# Editing a minibinder against a host attachment protein

The target is a host attachment protein from a Gammaproteobacteria bacterium, possibly a single domain of it. Its site spans helices, a strand and loops, including the end of the chain, and faces helices 1 and 3 of a 63-residue minibinder.

Target sequence: MDNKWVLVANASEAYLYETERLGKEMHLIKTFSHPESRAKGAELVSDRPGRTKADSGYGMATRGDPDEAKALEADRFARELADVLNKGRTNNAYRYLALAAAPHFQGLLKSHLNEHTLEKVTHIISKDFTTCDLRELPKRLKENAQEFALN

Starting binder: SPEESEEELMDELYELFQNAKDVEEFEAGADAIAEKFGTEDAYLQSRMILRMFRIKMRRRAAQ

Every structure and binding effect here is computed rather than measured. Each round edits the parent, meaning the best binder so far. Residues numbered above 100 always belong to the target.

## Round 1

What does p.Met10Gln do in helix 1?

Prediction: It is expected to reduce affinity greatly. The binder's Met10 rests against target Pro103 and Ser126, whereas the variant cannot be placed reliably. A polar amide probably suits the proline ring less well than nonpolar methionine.

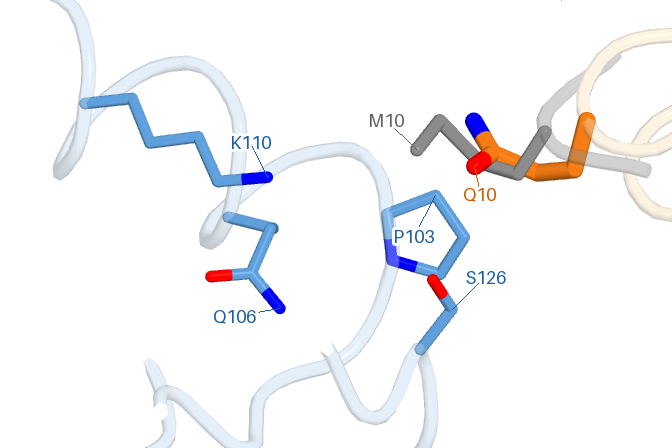
The p.Met10Gln edit, old side chain gray and new orange, with target Pro103, Gln106, Lys110 and Ser126 in blue. The close-ups each come from a single predicted structure, whose polar contacts are dashed; the description keeps to bonds found in a majority of the models.

## Round 2

How does p.Tyr14Thr, in helix 1, fare?

Prediction: The predicted effect is strongly negative. Tyr14 lies along target Gln146, Glu147 and Phe148 and hydrogen-bonds to the Glu147 backbone. Threonine is probably too short for either job, and no dependable binding mode emerges.

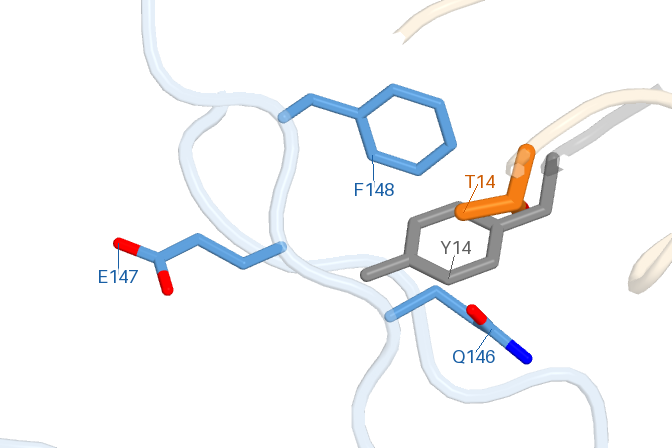
The p.Tyr14Thr edit with target Gln146, Glu147 and Phe148.

## Round 3

What follows from p.Arg59His, late in helix 3?

Prediction: Predicted binding is improved, and this becomes the parent. Arginine hydrogen-bonds to the backbone of target Glu119. Histidine both bonds to and leans against Glu119, adding a hydrogen bond to the Leu150 backbone. Its compact ring may bridge these two parts of the site.

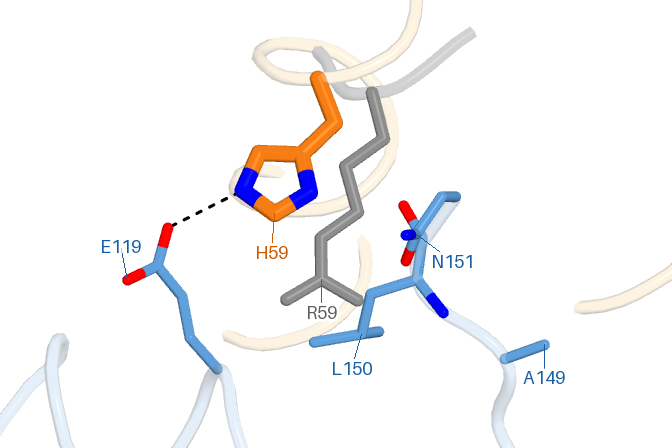
The p.Arg59His edit with target Glu119, Leu150 and Asn151.

## Round 4

What is the effect of p.Asp11Ala in helix 1?

Prediction: Predicted binding is sharply reduced. Asp11 hydrogen-bonds to target Gln146, which alanine only grazes. Binder Tyr14 also loses its bond to the Glu147 backbone, suggesting that aspartate helps align the helix with this loop.

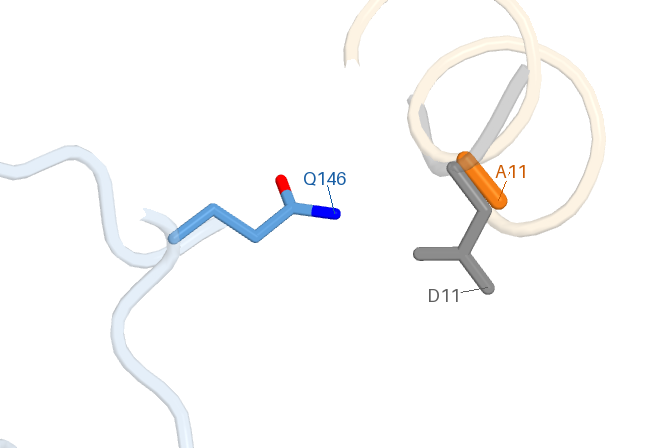
The p.Asp11Ala edit with target Gln146.

## Round 5

How does helix 3 respond to p.Asp41Gln?

Prediction: A large reduction in affinity is expected. Asp41 sits against target His104 and hydrogen-bonds to it. Glutamine may be too long for this spot, though the variant's placement is too uncertain to tell.

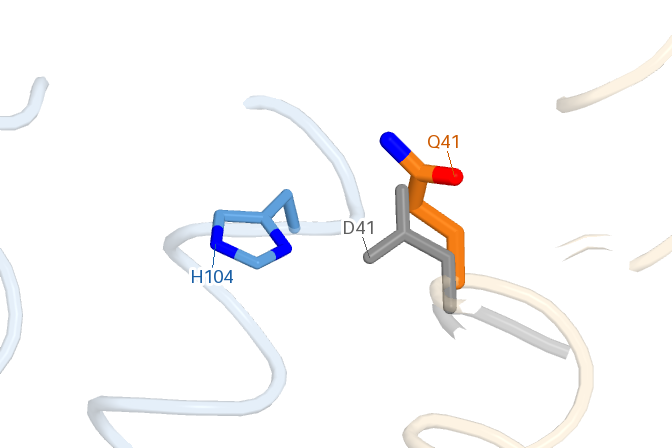
The p.Asp41Gln edit with target His104.

## Round 6

What about p.Gln45Lys, one turn along?

Prediction: The predicted effect is strongly negative. Gln45 hydrogen-bonds to target Lys110 and the Pro103 backbone. The variant yields no trustworthy complex, plausibly because it brings two positively charged lysines together.

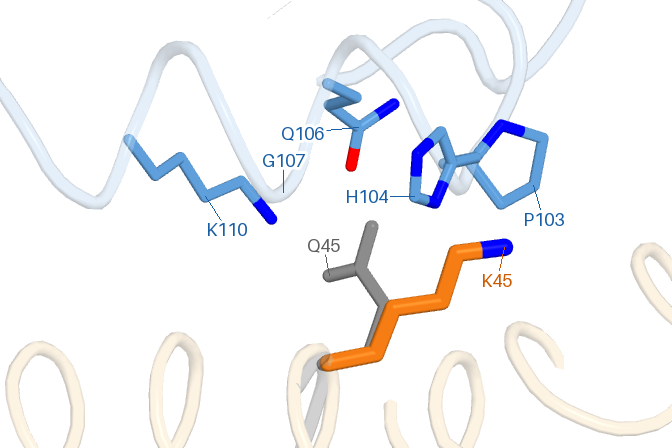
The p.Gln45Lys variant laid onto the parent's pose, with target Pro103 and Lys110.

## Round 7

What does p.Asp11His + p.Met52Phe do across both helices?

Prediction: The pair is expected to reduce affinity greatly. In the parent, Asp11 bonds to target Gln146 and Met52 nestles among Leu118, Val121 and Phe148. The variant has no reliable placement. Either rigid ring might fit poorly, and their effects cannot be separated.

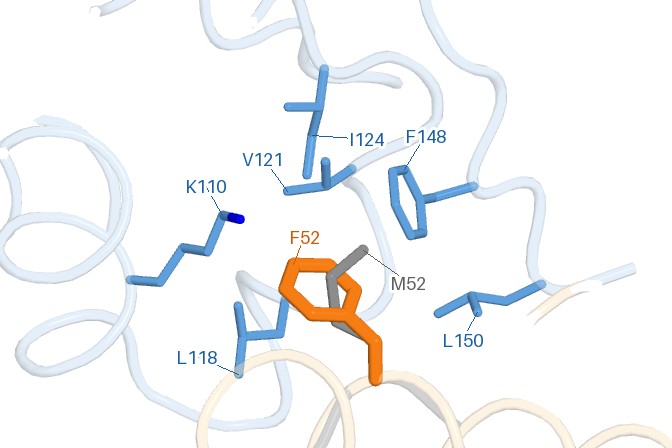
The p.Met52Phe edit with target Leu118, Val121 and Phe148.

## Round 8

How does p.Ile55Arg fare in helix 3?

Prediction: Predicted binding is much reduced. Ile55 contacts target Glu115, Leu118, Glu119 and Leu150. Arginine keeps the last two and bonds to the Leu118 backbone, but binder Phe17, Arg58 and His59 all lose contacts. A new hydrogen bond apparently cannot replace compact hydrophobic packing.

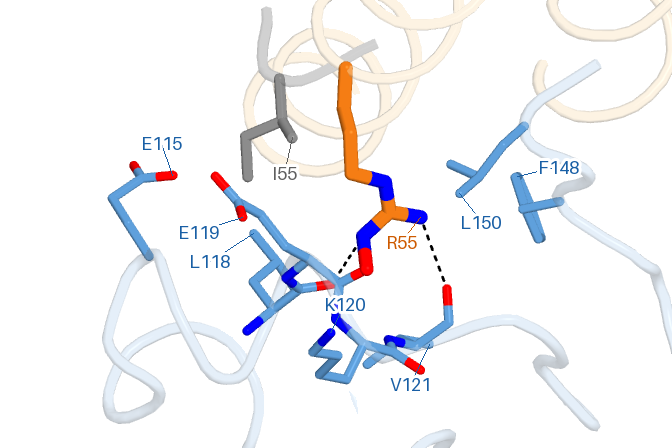
The p.Ile55Arg edit with target Glu115, Leu118, Glu119 and Leu150.

## Round 9

What happens with p.Arg51Met in helix 3?

Prediction: Affinity is expected to fall steeply. Arg51 hydrogen-bonds to the backbones of target Lys110 and Leu113 while lying against Leu118. Methionine's side chain cannot donate those bonds, which may explain why no convincing complex forms in the model.

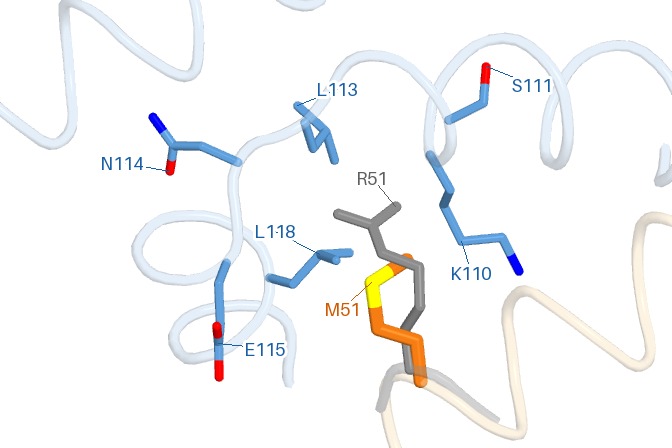
The p.Arg51Met edit with target Lys110, Leu113 and Leu118.

## Round 10

What is the effect of p.Gln45Asn in helix 3?

Prediction: It is expected to enhance affinity and is carried forward. Asparagine keeps the bond to the target Pro103 backbone but gives up the one to Lys110, while binder Met52 gains contact with Lys110 and Ile124. The shorter amide may let the helix settle more snugly.

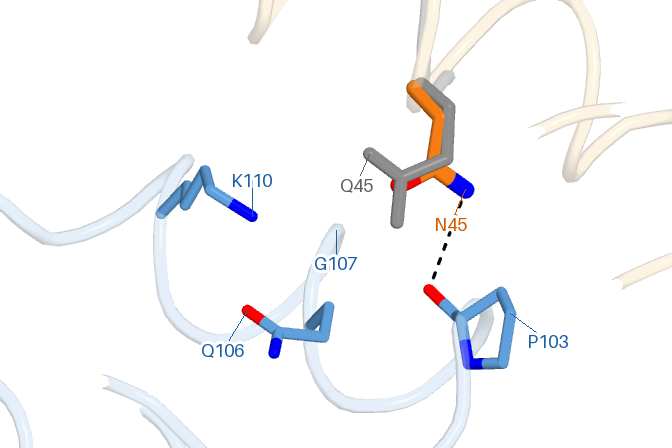
The p.Gln45Asn edit with target Pro103 and Lys110.

## Round 11

What follows from p.Phe17Leu + p.Asp41Gln, in helices 1 and 3?

Prediction: The predicted effect is strongly negative. The parent's Phe17 meets target Phe148 and its Asp41 bonds to His104; the variant's contacts are uncertain. Since p.Asp41Gln alone is very damaging in round 5, this says little about leucine.

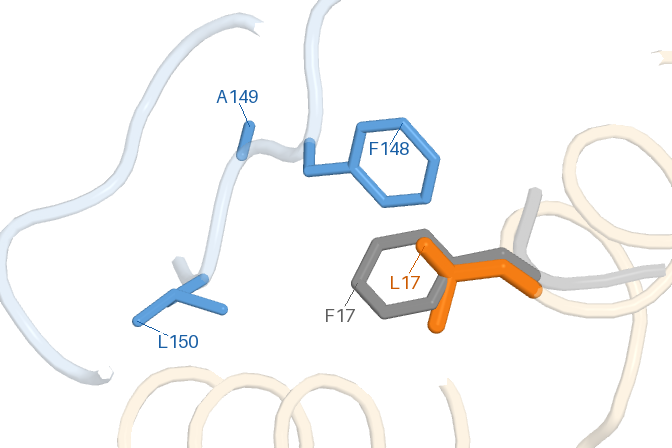
The p.Phe17Leu edit laid onto the parent's pose, with target Phe148, Ala149 and Leu150.

## Round 12

What does p.Glu6Lys do early in helix 1?

Prediction: Predicted binding is reduced. Both side chains touch target Pro103. Elsewhere, binder Met48 gains contact with Gly107, while Met52 loses Leu118 and His59 loses Leu150. The local contacts do not explain the decline.

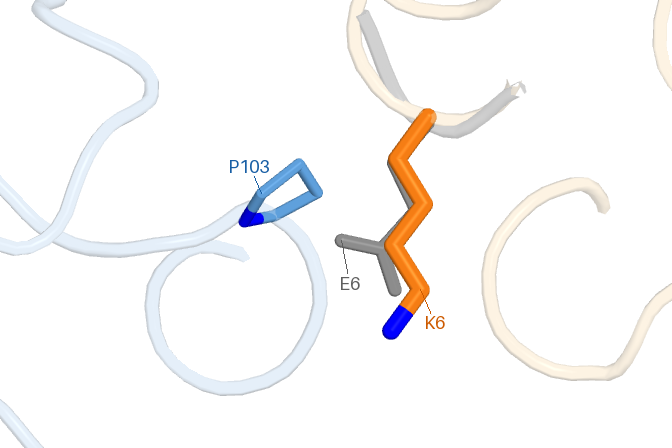
The p.Glu6Lys edit with target Pro103.

## Round 13

How does p.Glu6Gly + p.Ile49Phe, in helices 1 and 3, fare?

Prediction: The predicted effect is positive, and both edits enter the parent. Glycine nearly gives up the contact with target Pro103, while phenylalanine, like isoleucine, meets Phe148. Binder Met52 and His59 lose packing against Val121 and Glu119, respectively. Pairing aromatic rings may help, but neither edit is tested alone.

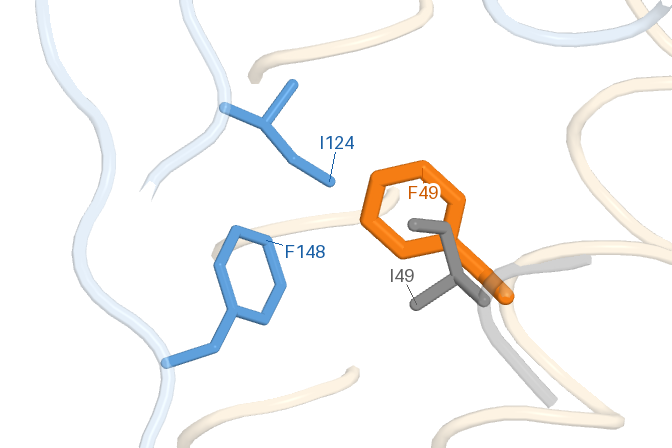
The p.Ile49Phe edit with target Ile124 and Phe148.

## Round 14

What happens with p.Asp41Asn in helix 3?

Prediction: Predicted binding is essentially unchanged, so the parent stays. Asparagine still rests against target His104, now hydrogen-bonding to its backbone. Together with round 5, this suggests that length matters more than charge here.

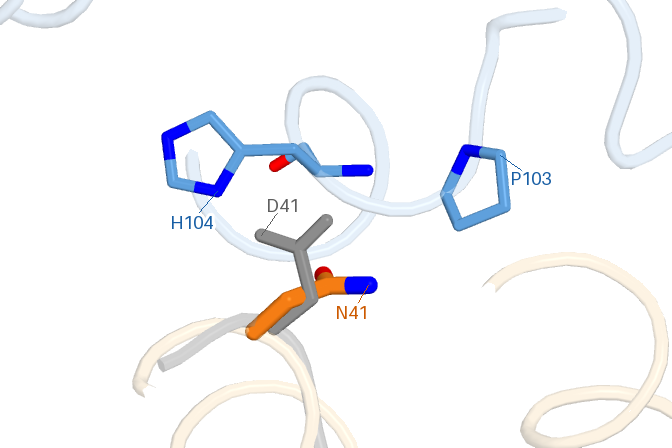
The p.Asp41Asn edit with target Pro103 and His104.

## Round 15

How does helix 3 respond to p.Arg58Ile?

Prediction: The predicted effect is about neutral, and the edit is not kept. Arg58's salt bridge with target Glu115 disappears, and isoleucine makes no lasting contact. Binder Arg51 takes up a bridge to Glu115, perhaps compensating, while Ile55 loses touch with that residue.

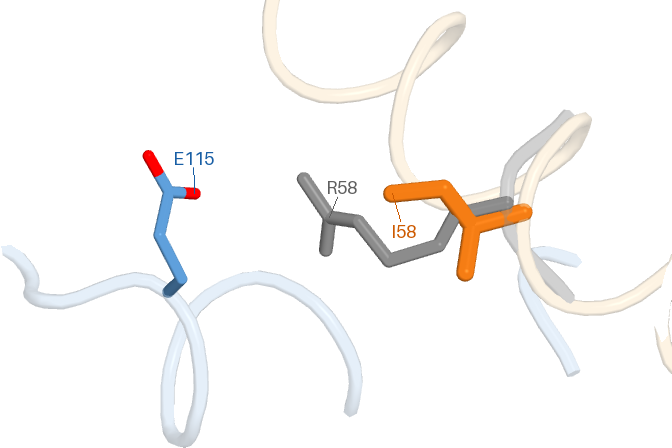
The p.Arg58Ile edit with target Glu115.

## Round 16

What about p.Arg51Asn in the same helix?

Prediction: It is expected to reduce affinity. Arginine's bonds to the target Lys110 and Leu113 backbones vanish, along with its Leu118 contact. Asparagine can donate hydrogen bonds but probably lacks the reach.

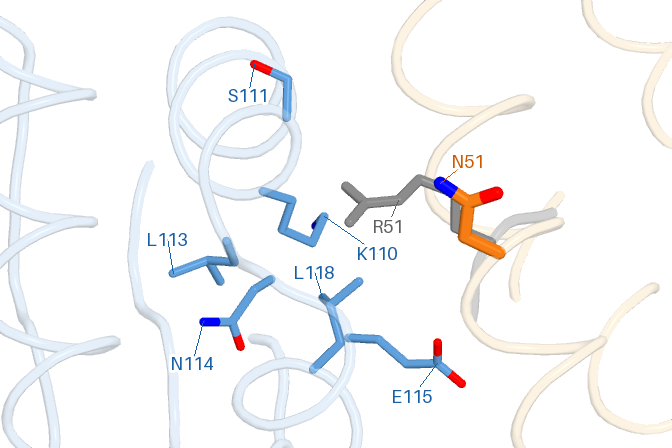
The p.Arg51Asn edit with target Lys110, Leu113 and Leu118.

## Round 17

What does p.Asp11Gln + p.Leu44Tyr do in helices 1 and 3?

Prediction: Predicted binding is greatly reduced. Glutamine preserves the bond to target Gln146, but tyrosine loses leucine's packing against Gly107 and Leu108, and binder Met52 parts from Lys110. Tyrosine's bulk is a plausible cause, although the pair does not isolate it.

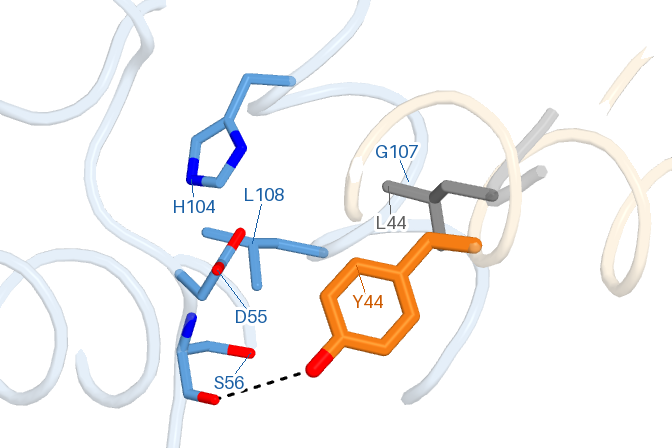
The p.Leu44Tyr edit with target His104, Gly107 and Leu108.

## What this target wants

The best design is that of round 13, carrying p.Glu6Gly + p.Gln45Asn + p.Ile49Phe + p.Arg59His. Its predicted binding is greatly improved over the start, and its interface is modelled with confidence.

Final binder: SPEESGEELMDELYELFQNAKDVEEFEAGADAIAEKFGTEDAYLNSRMFLRMFRIKMRHRAAQ

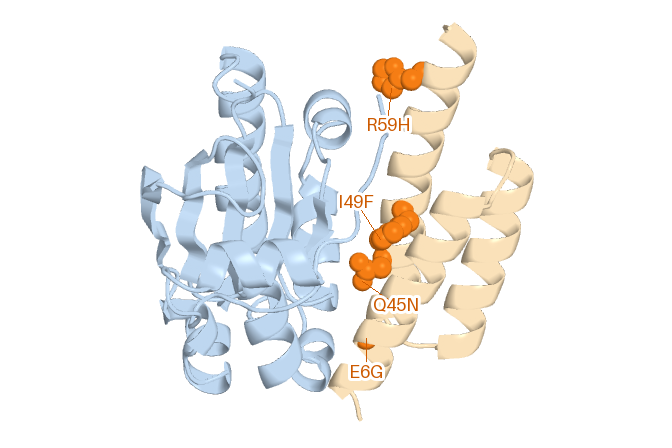
The final complex, target pale blue and binder pale orange, with side chains that differ from the start as orange spheres.

On binder helix 1, the predictions favor nonpolar Met10 against target Pro103, a hydrogen-bonding residue such as Asp11 beside Gln146, and the large, polar-tipped ring of Tyr14 along the terminal loop.

On helix 3, they favor short polar side chains at 41 (aspartate or asparagine) and 45 (asparagine), a long backbone-bonding arginine at 51, compact hydrophobic isoleucine at 55, and histidine at 59. Binder Phe17, Phe49 and Met52 gather around target Phe148, and Leu44 covers Gly107 and Leu108, though these positions are tested only in paired edits. Glu6 and the Arg58 salt bridge appear dispensable.

The predictions argue against glutamine at 10 or 41, positive charge at 6, 45 or 55, and shorter side chains at 11, 14 or 51.